# Nanobody variants against a DUF5076 domain-containing protein

Target, a DUF5076 domain-containing protein from Xanthomonadaceae: MKPLVIPPAAQRDESARQLISAWAAEKGLHCTLNIGMWHNSGRDEPASWGILLSDLARHAANALQEEYGLDSGDTLARIRQAFDMELADPTSDTTGAFNHGHS

Starting nanobody, numbered sequentially along the chain: QVQLQESGGGLVQPGGSLTLSCAASGYTSSIFAVGWFRQAPGKENEGVAAIILKFNSTTYADSVKGRFTISRDNAKDTVYLRMNSLKPEDTAIYYCASVPLNRRFSEEYDYWGQGTQVTVSS

This is the structural model for those sequences.
């Protein structure tokens, strides 16, 4: 078993930082998040996580368009709708574990 | 390609007030965030306040909360640091710095001003 490939840009940039590792494992979503990176530099970390999640949605939409030809605008709208609905009323009170990982 | 210039520093008595300005020029539409930092003689550079421009999201170091306010001009090319109830320990060279949009996930500030001196003494 191997993790996903490290992107070439992250391999080239000696200052690159991994921000998230997410796994479907043990009946849930298990995450390691690089918590505190922006907070320790004096910036609004909740807002920065919000921006990151938005960029991930756009990356997913671009990948779905490239792989399956799905319209990216429609895909983004559907991602946003599911995201908002899950935050407002999560499908299950049983959540996957996630771990804070730094160092 | 952003250039930052601080102004507004000077000598003030304890309990006094100053407002610093950080004027940005060049490709200013690409600025994601601006921060104020300070360095006292013989001490490490420390973050004082920061703003994420799109959301007007502000943060402050514990040592200045309630005394300092970071804000921006409605024209979006100038960021201010209003400093009230100044103390001798606030004496430092104050720098503004910016993070470009394409580096918004980095912890670093890419562009720095040359600094302005603030001295608080009786």
């Amino acid at each position: 078993m191997k993790p996903l490939v490290i992107p070439p840009a992250a391999q080239r940039d000696e200052s690159a930082r991994q921000l998230i590792s997410a796994w479907a494992a043990e009946k849930g979503l298990h995450c390691t998040l690089n918590i505190g990176m922006w907070h320790n530099s004096g910036r609004d970390e909740p807002a920065s996580w919000g921006i990151l999640l938005s960029d991930l949605a756009r990356h997913a939409a671009n990948a779905l368009q490239e792989e399956y030809g799905l319209d990216s605008g429609d895909t983004l709208a559907r991602i946003r709708q599911a995201f908002d609905m899950e935050l407002a009323d999560p499908t299950s009170d049983t959540t996957g574990a996630f771990n804070h990982g730094h160092s | 390609q952003v250039q930052l210039q601080e102004s507004g520093g000077g000598l003030v008595q304890p309990g006094g007030s100053l407002t610093l300005s950080c004027a940005a020029s060049g490709y200013t539409s690409s600025i994601f965030a601006v921060g104020w930092f300070r360095q006292a003689p013989g001490k490490e550079n420390e973050g004082v306040a920061a703003i994420i421009l799109k959301f007007n999201s502000t943060t402050y170091a514990d040592s200045v909360k309630g005394r300092f306010t970071i804000s921006r001009d409605n024209a979006k090319d100038t960021v201010y640091l209003r400093m009230n109830s100044l103390k001798p320990e606030d004496t430092a060279i104050y720098y503004c710095a910016s993070v470009p949009l394409n580096r918004r996930f980095s912890e670093e500030y890419d562009y720095w001003g040359q600094g302005t001196q603030v001295t608080v003494s009786s």

All structures and binding outcomes here are computational predictions, and none has been checked by experiment.

## 1. Y109P

Y109P in CDR3 was predicted to weaken binding severely. The tyrosine had packed against R43 in a target loop, whereas the proline variant had no reliable binding mode. Proline offers no aromatic face to an arginine and restricts the backbone, and either could have mattered.

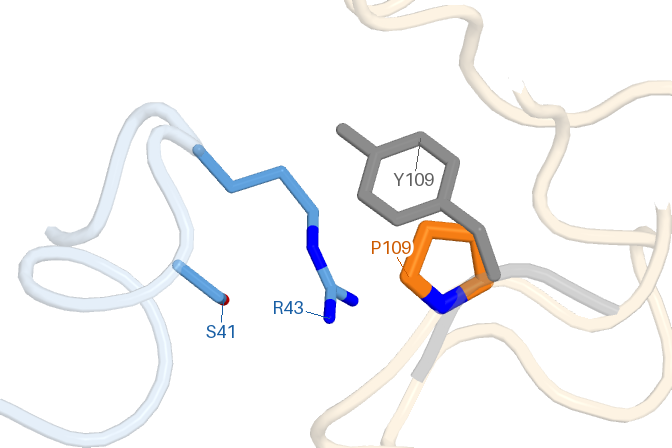
Y109P near S41 and R43, with the old side chain gray, the new one orange and target residues blue. Each close-up shows one of several predicted models, with close polar atoms joined by dashes; a bond that most other predictions lack is treated as absent in the text.

## 2. T59L

With T59L in CDR2, predicted affinity fell sharply. The threonine had hydrogen-bonded to the target's G42 backbone and rested against R43 and D44. The variant could not be placed with confidence, perhaps because a larger, wholly nonpolar side chain fitted poorly against this polar loop.

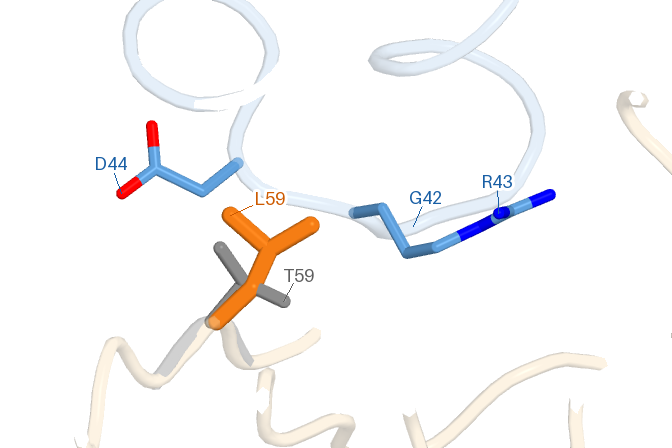
T59L beside target G42, R43 and D44, with the variant superimposed on the earlier design's pose.

## 3. S106N+Y109Q

S106N+Y109Q scored far below the parent sequence. Both CDR3 residues had engaged the target's R43, S106 through a backbone hydrogen bond and Y109 by packing. No convincing complex emerged, and the two mutations' effects could not be separated.

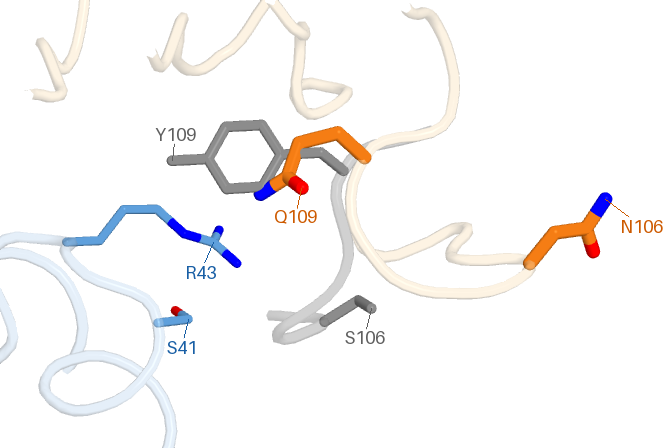
S106N+Y109Q near target S41 and R43, overlaid on the earlier design's pose.

## 4. I52T+R104Y

I52T+R104Y brought a large predicted loss. In CDR2, I52 had only grazed the target, but R104 in CDR3 had formed a salt bridge with its helical D55, despite the like-charged R58 nearby. Tyrosine cannot supply that charge, a possible reason why the pose became uncertain.

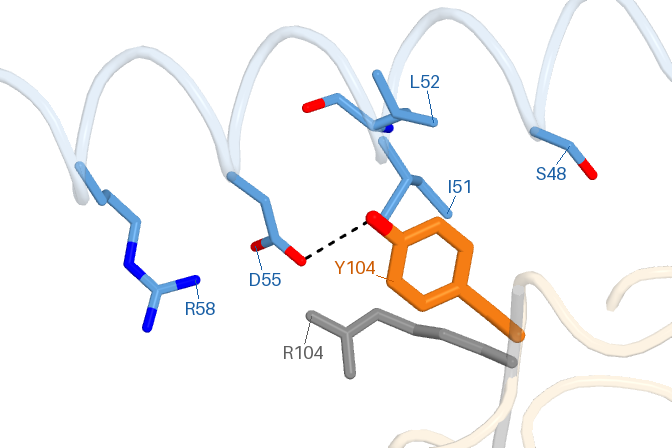
R104Y near target I51, D55 and R58.

## 5. F32W+F105Y+Y109E

Predicted affinity dropped steeply with F32W+F105Y+Y109E. F32 in CDR1 had leaned on the target's I51, while F105 in CDR3 lay against W38, I51, L52 and D55. The variant added bulk at 32, put a hydroxyl into a largely hydrophobic site and removed the ring beside R43. Any of these might explain why no dependable pose remained.

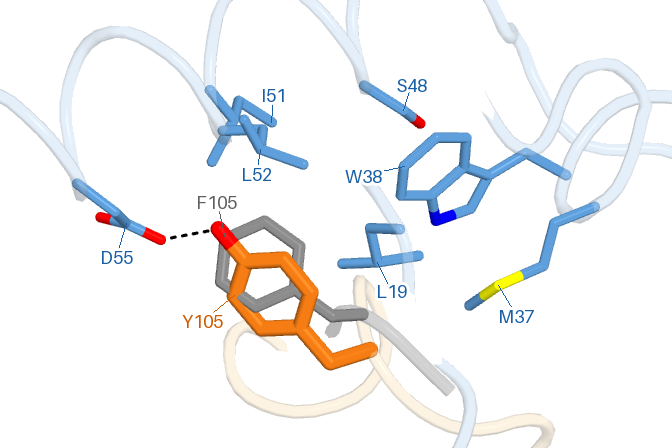
F105Y among target W38, I51, L52 and D55.

## 6. I52T+S57I+Y109F

I52T+S57I+Y109F was predicted to bind much more weakly. The binding mode was unresolved. S57 in CDR2 had hydrogen-bonded to the target's D44, which an isoleucine side chain cannot do, though the changes at 52 and 109 may also have contributed.

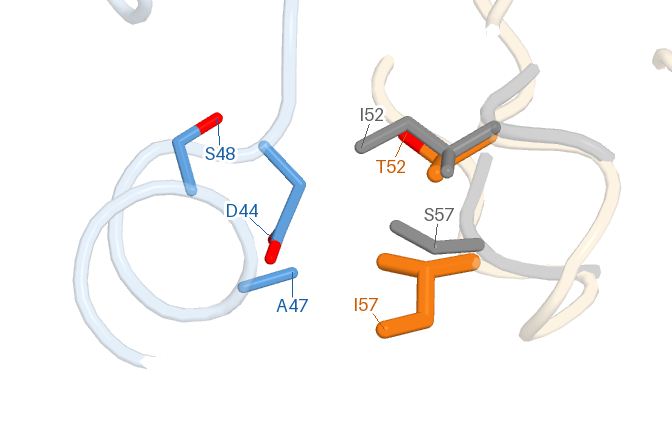
S57I and I52T near target D44, A47 and S48.

## 7. I52T+F55V+F105W

I52T+F55V+F105W scored level with the parent sequence and was not kept. T52 packed on the target's A47, V55 retained the contact with I51, and W105 preserved the phenylalanine's packing and backbone hydrogen bond to W38. Elsewhere, nanobody T59 lost its hold on G42 and R43, while T58 gained a contact with D44, and V99 and R104 with R43. Since I52T was tolerated here, its partners became the likelier causes in variants 4 and 6.

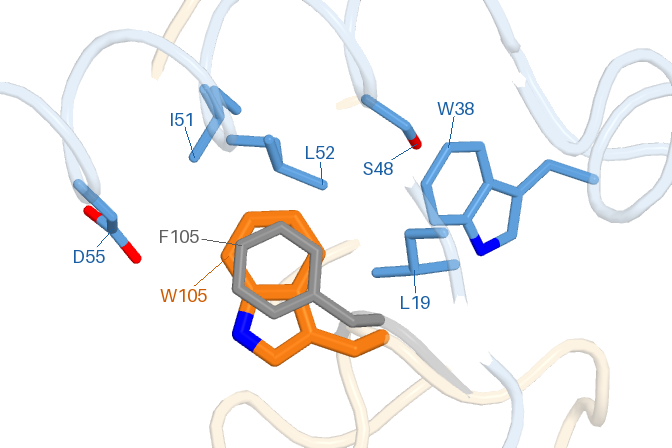
F105W among target W38, I51, L52 and D55.

## 8. A33M+I52D

A33M+I52D produced a heavy predicted loss. A33 in CDR1 had only brushed the target's R43, and I52 its D44, A47 and S48. With no trustworthy pose, I could only suspect crowding by methionine or repulsion between the new aspartate and D44.

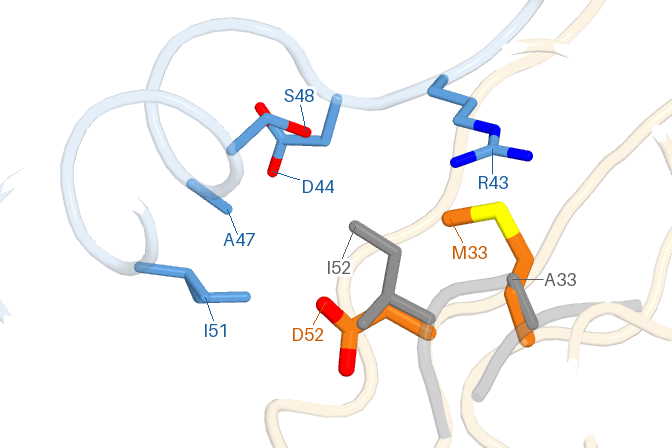
I52D and A33M near target R43, D44 and A47.

## 9. S57G+V99L+R104P

S57G+V99L+R104P scored far below the parent sequence. It removed the side chains that bonded to the target's D44 and D55, and enlarged CDR3 residue 99, which had lain just within reach of R43. Losing two polar anchors could explain the lack of a settled pose, although neither loss was tested alone.

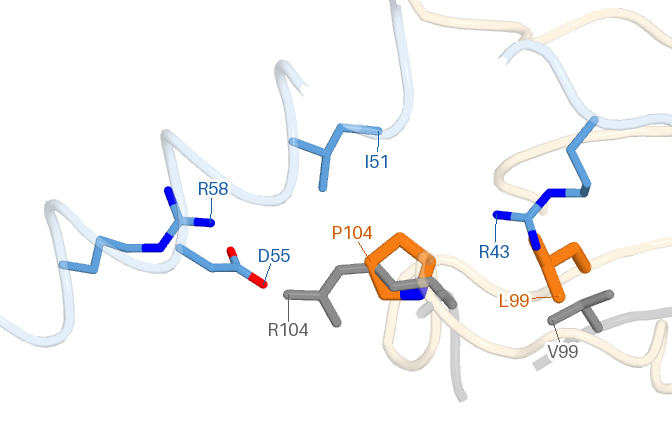
R104P and V99L near target R43, D55 and R58.

## 10. Y109W

Y109W was predicted to strengthen binding and became the new parent sequence. Tryptophan kept the packing on the target's R43 and added a hydrogen bond to the S41 backbone. An indole suits both jobs, offering a broad face and an NH donor. Nanobody V99 also settled onto R43 and E107 gained a backbone hydrogen bond to S41, while T59 stopped packing on R43.

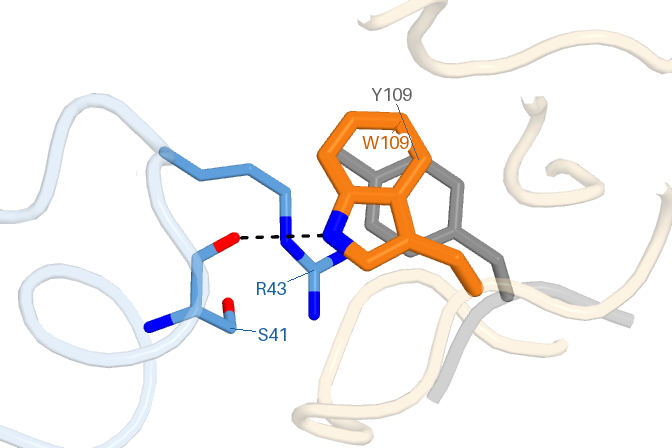
Y109W beside target S41 and R43.

## 11. F32Y+F105Y+W109Q

Predicted affinity fell a long way with F32Y+F105Y+W109Q. Both phenylalanines next to the target's I51 acquired hydroxyls, and the indole that engaged S41 and R43 was gone. No credible pose was found, and the loss could not be assigned to one mutation.

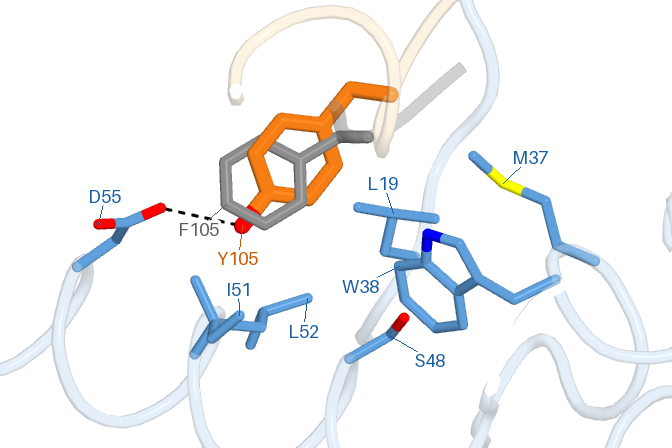
F105Y near target L19, W38, I51 and L52.

## 12. E107L

E107L in CDR3 gave a large predicted loss. Leucine packed on the target's R17 and M37, but the glutamate's salt bridge to R17 and backbone hydrogen bond to S41 disappeared, as did the bond from nanobody T59 to G42. New backbone bonds from R104 and E108 to R43 evidently did not compensate. Leaving R17 without an acidic partner may have been part of the cost.

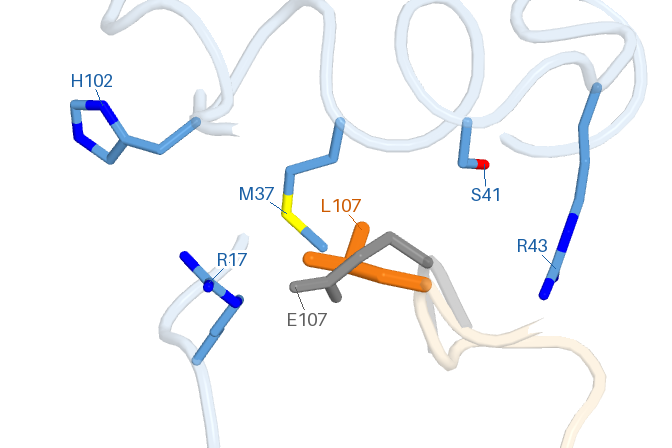
E107L near target R17, M37 and S41.

## 13. S106F+E107P

S106F+E107P scored above the parent sequence, and both mutations were carried forward. F106 kept its backbone hydrogen bond to the target's R43 and added packing on S15. P107 lay against R17 and M37 and preserved the backbone bond to S41, while neighbouring E108 took over the salt bridge to R17. Unlike E107L, the pair thus added nonpolar contact with the charge still paired. Proline may also have stiffened CDR3, but neither mutation was tested alone.

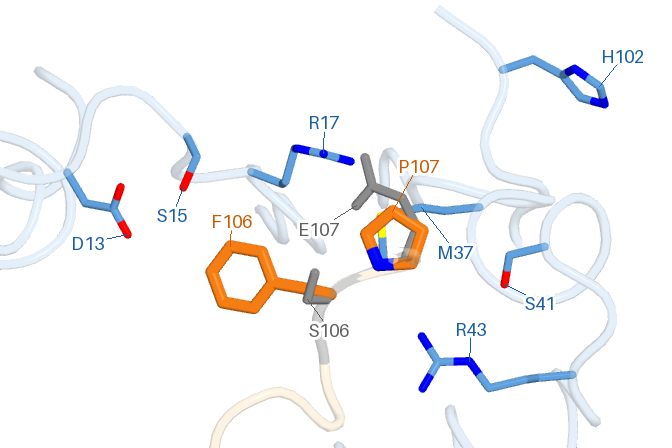
E107P and S106F near target S15, R17, M37 and R43.

## 14. I52F

I52F left predicted affinity essentially unchanged, so isoleucine stayed. The ring packed on the target's R43, D44, A47 and I51, where isoleucine had made only glancing contact. The contacts did not explain why this extra packing brought no benefit.

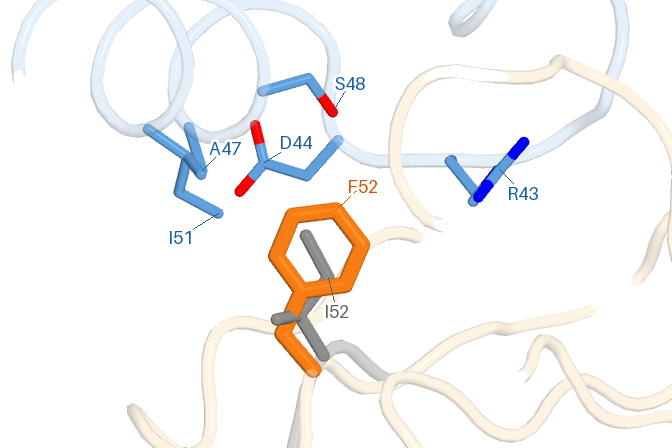
I52F against target R43, D44, A47 and I51.

## 15. T59H+P107Y

T59H+P107Y was predicted to weaken binding. Histidine packed along the target's G42, R43 and D44 but lacked threonine's hydrogen bond, while tyrosine reproduced the proline's contacts. Nanobody F105 stopped packing on W38, although R104 and F106 gained backbone hydrogen bonds. Extra bulk at 59 or a less constrained CDR3 could have been responsible.

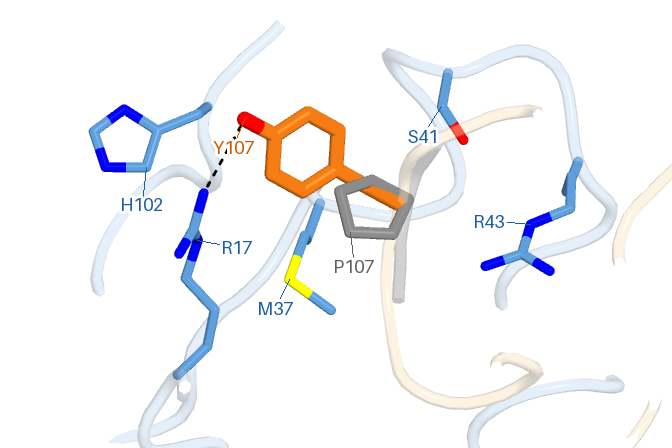
P107Y near target R17, M37 and S41.

## 16. T59L+V99Q+F106T

With T59L+V99Q+F106T, predicted affinity fell markedly. L59 lost the hydrogen bond to the target's G42, and T106 gave up both the packing on S15 and the backbone bond to R43. Q99 hydrogen-bonded to R43, which drew other new contacts too, but W109 no longer packed there and F105 came away from W38. T59L had already been costly alone, so the other two mutations were hard to judge.

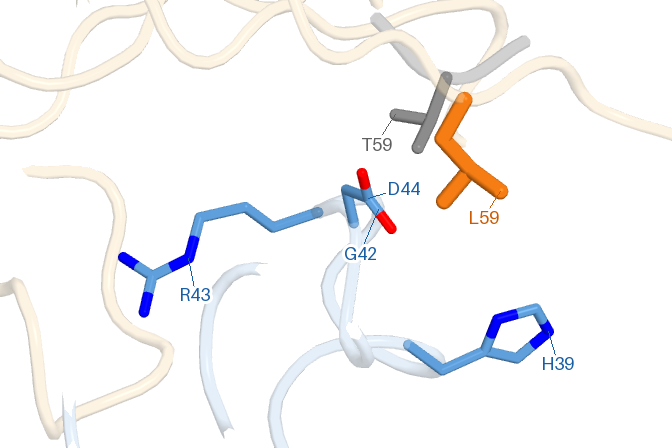
T59L beside target G42, R43 and D44.

## 17. A33T+T58Q+P100L

A33T+T58Q+P100L yielded a predicted gain and became the parent sequence. T33 in CDR1 and L100 in CDR3 made no persistent target contact, and Q58 in CDR2 only skimmed the target's D44. Nanobody I52 now packed on D44 and R104 gained a backbone bond to R43, while T59 lost its bond to G42 and F105 its packing on W38. These contacts did not account for the gain, which may have come indirectly from loop shape.

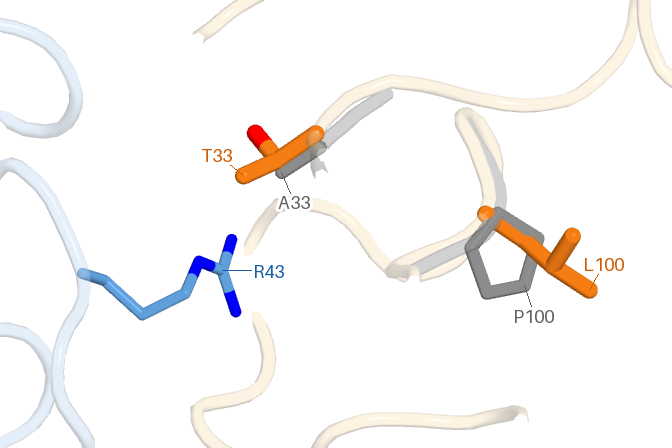
A33T and P100L, shown with target R43.

## 18. F32Y+P107S

F32Y+P107S scored well below the parent sequence, a large predicted loss. Y32 still packed on the target's I51, and S107 kept the contacts with M37 and S41 while hydrogen-bonding to R17 instead of packing on it. F106 even gained a backbone bond to W38. The contacts gave no clear cause, though losing proline's rigidity or placing a hydroxyl near I51 could have mattered.

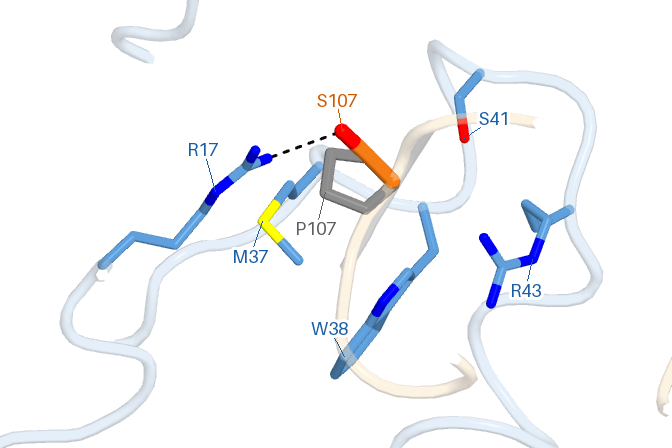
P107S near target R17, M37 and S41.

## 19. T59R+W109Q

T59R+W109Q was predicted to weaken binding greatly. T59 had rested on the target's D44, and W109 had engaged S41 and R43, but the variant had no well-defined pose. Arginine might have paired with D44, yet it also brought bulk and positive charge near R43, while glutamine removed the aromatic face.

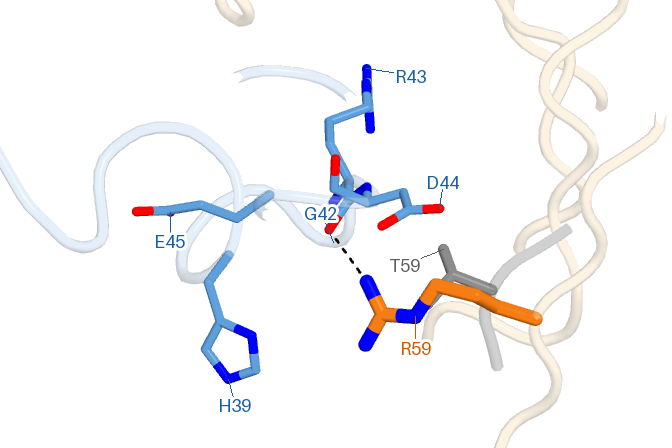
T59R near target G42, R43, D44 and E45.

## What the target wants

The best design was variant 17, which carried A33T+T58Q+P100L+S106F+E107P+Y109W. It had a confidently modelled interface and scored far above the starting nanobody.

Final sequence: QVQLQESGGGLVQPGGSLTLSCAASGYTSSIFTVGWFRQAPGKENEGVAAIILKFNSQTYADSVKGRFTISRDNAKDTVYLRMNSLKPEDTAIYYCASVLLNRRFFPEWDYWGQGTQVTVSS

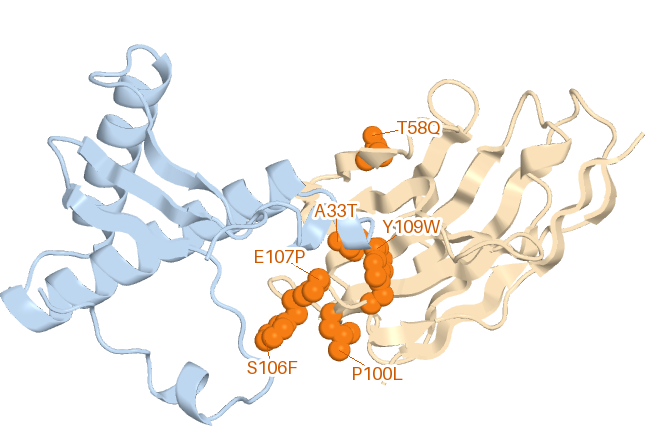
The final complex, with the target pale blue, the nanobody pale orange and side chains that differ from the start as orange spheres.

The predictions favored an interface carried mainly by CDR3. They kept a positive charge at 104 for the target's D55, and a hydrophobic aromatic at 105 against L19, I51 and L52, with tryptophan tolerated in one combination. F106 and P107 together covered the target's S15, R17 and M37, with acidic E108 pairing with R17. Tryptophan at 109, packing on R43 and bonding to S41, was the only gain traced to a single mutation. Backbone hydrogen bonds from this loop to W38, S41 and R43 completed the arrangement.

Around that core, the models favored nonpolar side chains at 32 and 55 for the target's I51, valine at 99 against R43, and small hydroxyl-bearing residues at 57 and 59 beside D44. T59's hydrogen bond proved dispensable, so its size may have mattered more. Extra bulk at 52 earned nothing.

The predictions argued most directly against leucine at 59 or 107 and proline at 109. Other large residues at 59, nonaromatic residues at 109, tyrosine at 32 or 105, and replacements of S57 or R104 appeared only in combinations with predicted losses, so those warnings were less certain.